Student: An aspartate sits right beside a patch of hydrophobic side chains on this target, the REase associating with pPIWI RE domain-containing protein from Streptomyces.

The target sequence is: MAVRRQLDLHITKNGTTWRVDVKTWADPQGIAEQMRADPEGCSGLTVVIPEHLRGYTAVLNRVLGPFGARVITDLDLIAEVRAA

The starting minibinder, 70 residues long, is: LSIREYNDERIRYLASRLAGPGVSIKFRRGNFVIFIVATPRGRVAFYVEGPTEEEAEREERRLREAYRLA

Computed backbone of the complex, before any changes:
């Protein structure tokens, strides 16, 4: 099975930069496995999941926080960029 | 790499919702870079690919400078 590499999405506004990994799914165990395989790539990463999966953000943040990553939804990202 | 990966509908959705004055957005995967620039005349998308990531980034910088001066 081929390992999927993340597409780096970089957003800059007013000196603030978001490095974003866009997910279409929220599997905590699968995401944690990917992070353990490349922990240096996870530091400072904002993982963005669809709004309808918002219920997973708490568990995903608990799992990914130790790697230096955070999890928000696409609507949250839009709000953050607008407020910057 | 295929162009299909850069046409991902969700990434296009986010780019369209986020693009605007003062916002710079780019996609990067190795030596392949796409970026969107908001200008007074509208949004312009650039597609840049080079033999290496460094070469693609240099071309990106050249295009950004040239476009701002135009």
């Amino acid at each position: 099975m081929a390992v999927r590499r993340q597409l780096d999405l970089h957003i800059t506004k007013n000196g603030t930069t978001w490095r974003v990994d866009v997910k279409t799914w929220a599997d905590p165990q699968g995401i944690a496995e990917q992070m353990r395989a490349d922990p240096e790539g996870c530091s400072g990463l904002t993982v963005v999941i669809p709004e309808h999966l918002r219920g997973y953000t708490a568990v995903l943040n608990r799992v990914l926080g130790p790697f230096g990553a955070r999890v928000i939804t696409d609507l949250d990202l839009i709000a953050e960029v607008r407020a910057a | 790499l295929s162009i299909r990966e850069y046409n991902d509908e969700r990434i296009r959705y986010l780019a369209s919702r986020l693009a605007g004055p003062g916002v710079s957005i780019k996609f990067r995967r190795g030596n392949f870079v796409i970026f969107i620039v908001a200008t007074p005349r509208g949004r312009v998308a650039f597609y840049v690919e080079g033999p290496t990531e460094e070469e693609a980034e240099r071309e990106e910088r050249r295009l950004r400078e040239a476009y701002r001066l135009a």

How does it meet that aspartate?

Tutor: Binder R10 forms a salt bridge with it, at target D74. On the same binder helix, L14 and L18 lie against target I78, while the binder's first strand pairs with the backbone of target D8, H10 and T12. All structures and outcomes here are computed, and none is measured. Each design makes replacements in the best binder so far, the template, and is compared with it.

Student: What do I11V and G22R do?

Tutor: Predicted affinity falls. Valine shortens a side chain that touches target L7 and V22, and arginine adds positive charge near target K13. Either could hurt, but no reliable complex emerges to distinguish them.

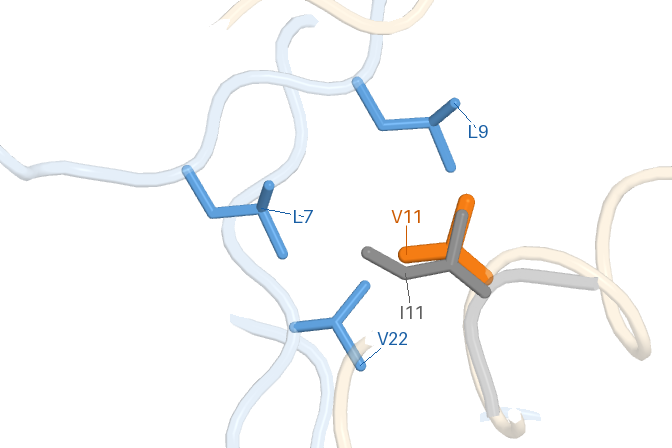
Binder I11V beside target L7, L9 and V22, with the old side chain gray, the new one orange and target residues blue. These views use one predicted model apiece and draw its polar contacts as dashes; the text counts only contacts that most of the models share.

Student: And Y13F?

Tutor: It is expected to enhance affinity, and this design becomes the template. Tyrosine only grazes target D74, L75 and I78, whereas phenylalanine settles against I78. Losing the hydroxyl probably suits that hydrophobic surface, although binder I11 loses contact with target V22, and binder R29 with target L7.

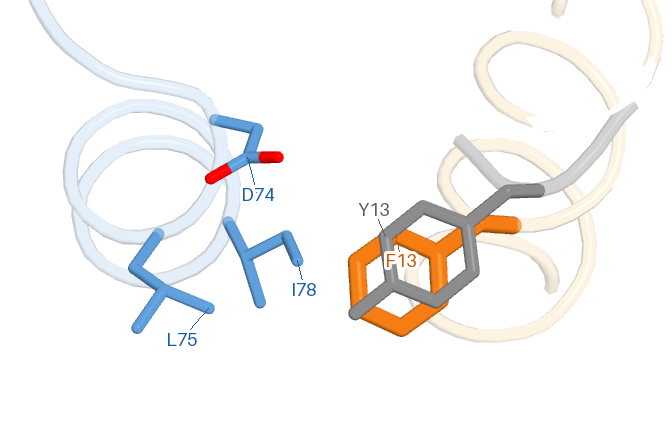
Binder Y13F beside target D74, L75 and I78.

Student: What about N7R, I25V and K26R?

Tutor: Predicted affinity falls sharply. In the template, binder N7 skims target T24, binder I25 rests on target I11, and binder K26 pairs with the backbone of target H10. Valine may leave a gap, but the new contacts are uncertain and no replacement is isolated.

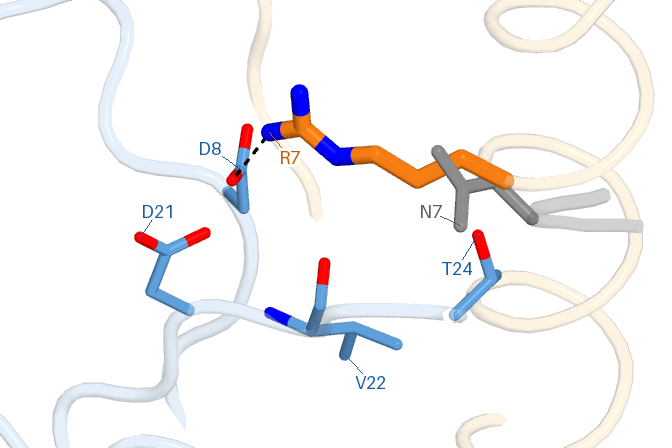
Binder N7R among target D8, D21, V22 and T24.

Student: Suppose K26R comes with P21E?

Tutor: That is a poorer predicted binder. Glutamate replaces a loop proline at the fringe of target K13, and arginine keeps the strand's positive charge. With no dependable placement of the binder, the loss goes unexplained.

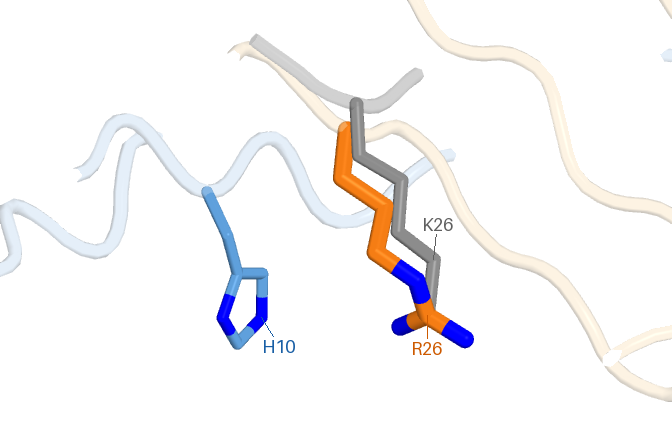
Binder K26R next to target H10.

Student: And P21E with S24V?

Tutor: This pair is also expected to reduce affinity. Binder S24 bonds to target T12 through its backbone, which valine could do too, but the model cannot settle on a complex and the cause stays open.

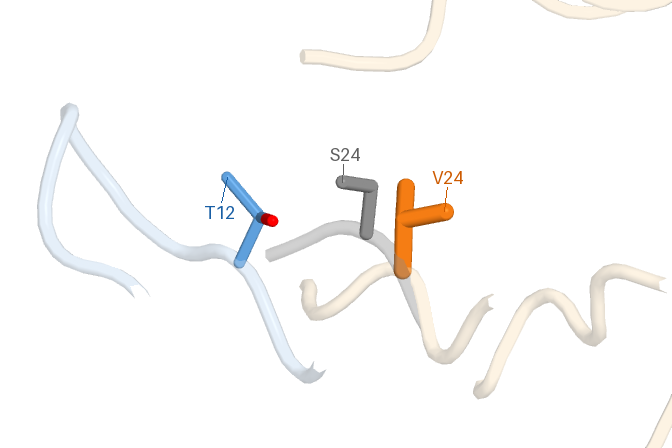
Binder S24V next to target T12.

Student: How do N7R and T39D fare?

Tutor: Predicted affinity rises, and both enter the template. Where asparagine hardly reaches target T24, the longer, positive arginine lies against it and forms a salt bridge with target D8. Binder I11 and L18 also gain contacts. Position 39 has no lasting target contact before or after, so arginine seems the likelier contributor, though it is not tested alone.

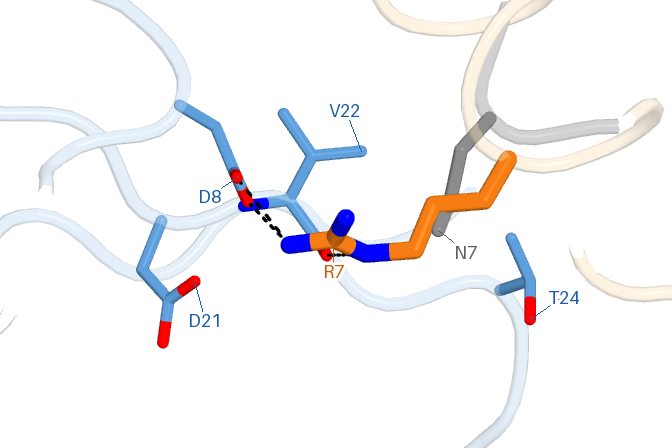
Binder N7R with target D8, D21, V22 and T24.

Student: What happens with I11N and G22W?

Tutor: They are predicted to be very damaging, leaving no trustworthy complex. Binder I11 nestles against target D8, L9 and V22, a largely hydrophobic spot that probably suits polar asparagine poorly. Tryptophan may also crowd the space near target T12 and K13.

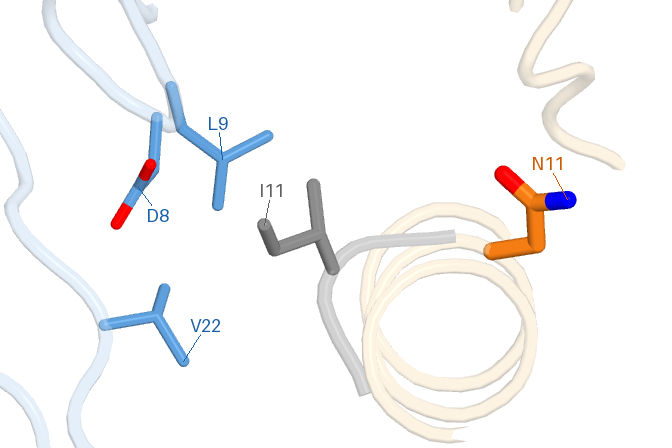
Binder I11N laid onto the template's pose, with target D8, L9 and V22.

Student: What of E9P, L18D and K26R?

Tutor: Predicted affinity falls steeply, and the binder's placement is uncertain. Binder L18 sits among target I11, L77, I78 and V81, where burying a charged aspartate should be costly. Binder E9 makes no regular target contact, but proline there could disrupt the helix.

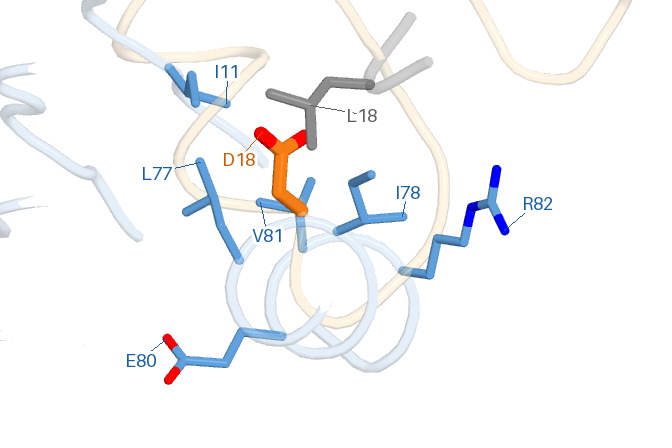
Binder L18D laid onto the template's pose, with target residues including I11, L77, I78 and V81.

Student: And L18Y with R28Q?

Tutor: That is a much poorer predicted binder, with no convincing docking. Tyrosine may be too bulky and polar for the leucine's niche. Binder R28 only brushes target Q6 and D8, though its replacement could share the blame.

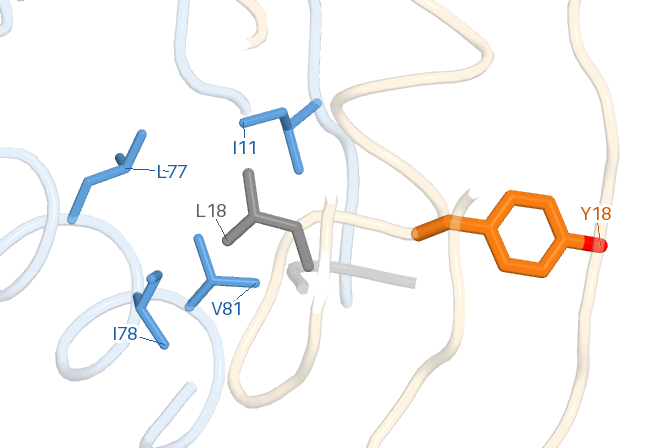
Binder L18Y laid onto the template's pose, with target I11, L77, I78 and V81.

Student: What do I11L and S24V give?

Tutor: They are expected to reduce affinity greatly. Leucine keeps target L9 and V22 but loses D8, valine keeps the backbone bond to target T12, and binder R7 leaves target T24. Binder R10 and L14 even gain contact with target V22, so these shifts hardly explain so large a drop.

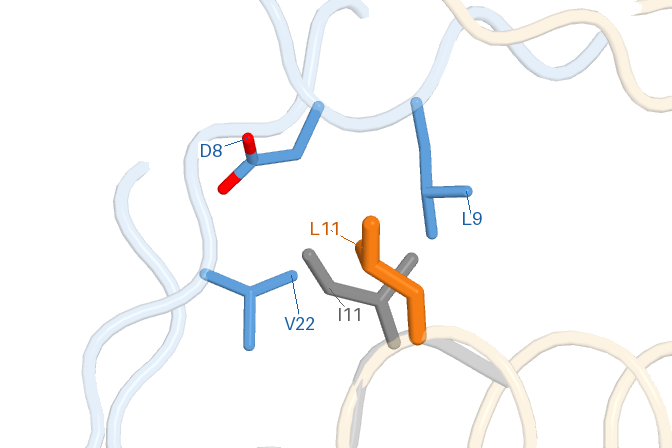
Binder I11L beside target D8, L9 and V22.

Student: How about I25D alone?

Tutor: It is predicted to be severely damaging, and no clear binding arrangement remains. The isoleucine rests against target I11, so aspartate probably both removes hydrophobic packing and puts a charge in a nonpolar setting.

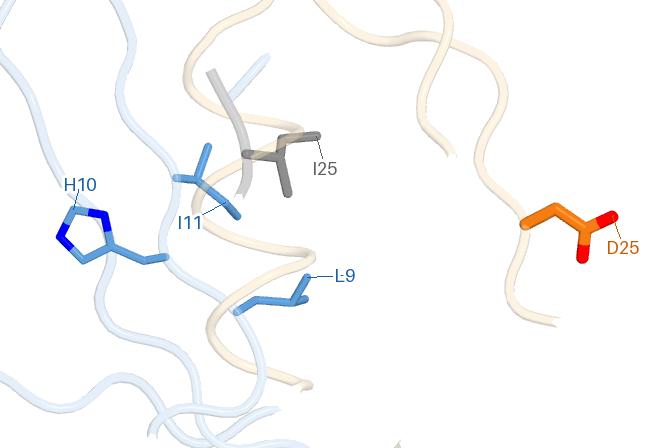
Binder I25D laid onto the template's pose, with target L9, H10 and I11.

Student: What if P21E, S24V and K26R come together?

Tutor: Predicted affinity rises, and all three join the template. Unlike proline, glutamate forms salt bridges with target K13 and R82. Valine keeps the backbone bond to target T12, while arginine adds packing and another hydrogen bond at target H10. Binder R7, meanwhile, loses its bridge to target D8. Since P21E with either partner alone lowers predicted affinity, the benefit appears to depend on the combination.

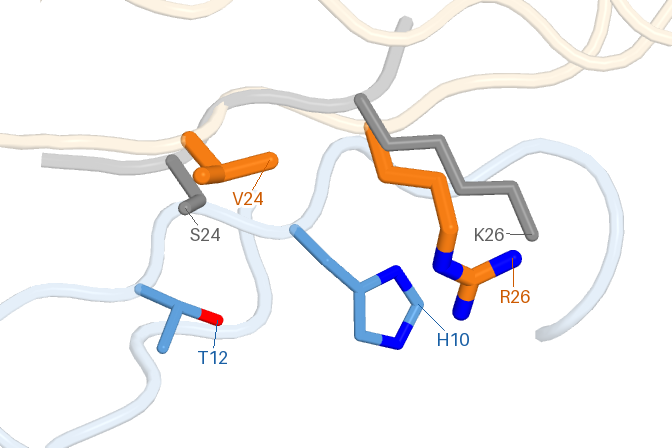
Binder K26R and S24V opposite target H10 and T12.

Student: What about Y6A and R68E?

Tutor: The pair is predicted to be advantageous and is carried forward. Alanine touches target T24 as tyrosine does, suggesting that the ring is dispensable. Position 68, on the binder's second helix, holds no target contact either way, so the contacts do not explain the gain.

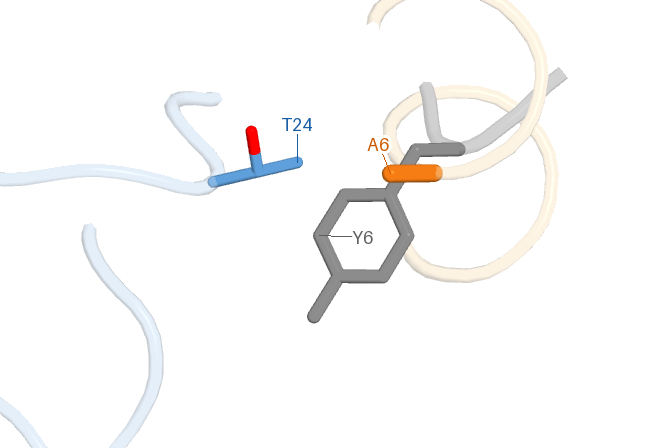
Binder Y6A next to target T24.

Student: And F27L with A45V?

Tutor: Predicted affinity falls a long way. Leucine lies against target L9 just as phenylalanine does, but binder R7 loses a hydrogen bond that the template makes to the backbone of target L7. Neither residue at 45 engages the target, so the larger valine may disturb the binder's own fold.

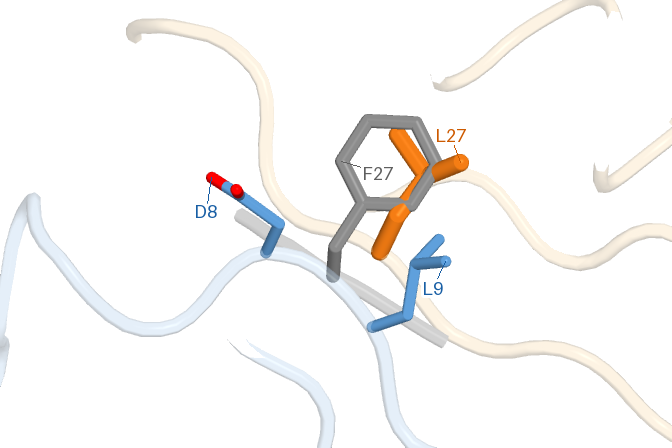
Binder F27L beside target D8 and L9.

Student: How do R29E and V48A do?

Tutor: They make a far poorer predicted binder. Neither position has a persistent target contact, yet the binder shifts: its R10 trades target D74 for D21, its A6 leaves target T24, and its R7 lets go of target L7. Reversing a charge or shrinking a hydrophobic side chain may alter how the sheet supports the helix.

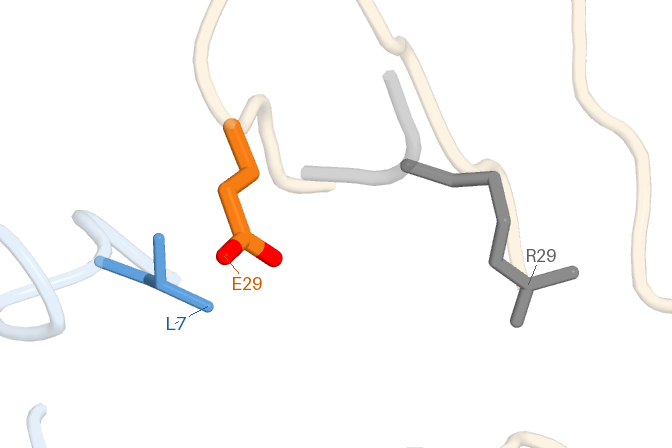
Binder R29E near target L7, with the old binder laid onto the new pose.

Student: What about F27L with E60R?

Tutor: They are expected to enhance affinity, and both are kept. Leucine again covers target L9, and position 60 stays out of steady contact. Binder R7 gains target V22, while binder R26 loses its extra hydrogen bond to target H10. The source of the gain is unclear, but leucine's success here suggests that the earlier loss involves A45V.

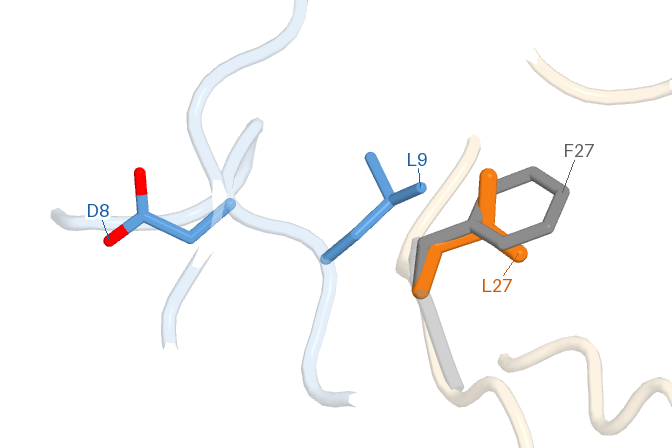
Binder F27L with target D8 and L9.

Student: And R7W, R17I and V24M?

Tutor: Predicted affinity falls heavily, with no credible complex. Tryptophan probably cannot reproduce binder R7's hydrogen bond to the backbone of target L7. Isoleucine removes a like charge near target R82 but may upset packing on target I78, and methionine favors a strand less than the valine opposite target T12. Their effects cannot be separated.

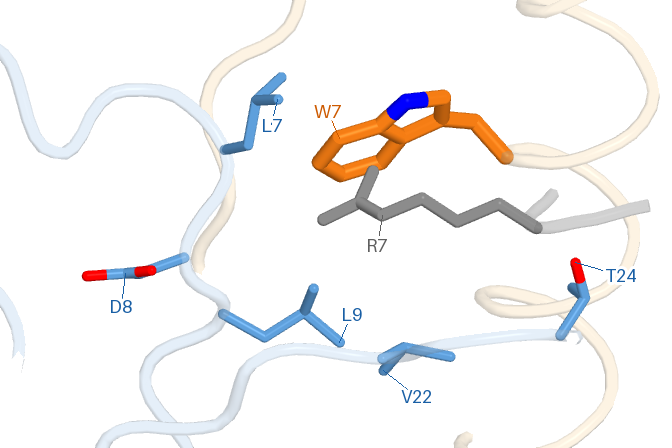
Binder R7W laid onto the template's pose, with target L7, D8, L9, V22 and T24.

Student: Which design comes out best?

Tutor: The template carrying Y6A, N7R, Y13F, P21E, S24V, K26R, F27L, T39D, E60R and R68E. It is a far better predicted binder than the start, with a confidently modelled interface.

Its sequence is: LSIREARDERIRFLASRLAGEGVVIRLRRGNFVIFIVADPRGRVAFYVEGPTEEEAERERRRLREAYELA

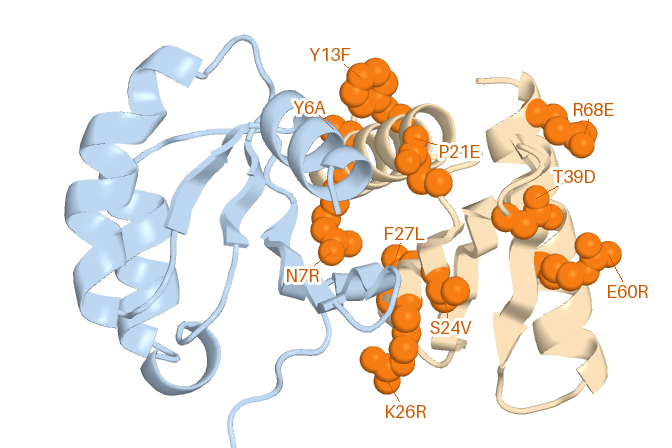
The whole final complex, with the target pale blue, the binder pale orange and side chains that differ from the start as orange spheres.

Student: So what does this target want from a binder?

Tutor: The predictions favor a hydrophobic center. Binder F13, L14 and L18 gather around target I78, while binder I11, V23, I25 and L27 cover the target strand at L9 and I11. Single replacements support phenylalanine over tyrosine at 13 and isoleucine over aspartate at 25. Binder positions 24 and 26 supply backbone pairing with target T12 and H10, where valine and arginine are favored in combination with E21.

Around that center, the predictions favor complementary polar groups: binder R10 against target D74, binder E21 between target K13 and R82, and binder R7 reaching the backbone of target L7. Alanine suffices at 6. They argue against charge at 25 and, less directly because the replacements come in groups, against polar or bulky residues at 11 and 18, proline in the first helix, and resizing the binder's sheet residues at 45 and 48.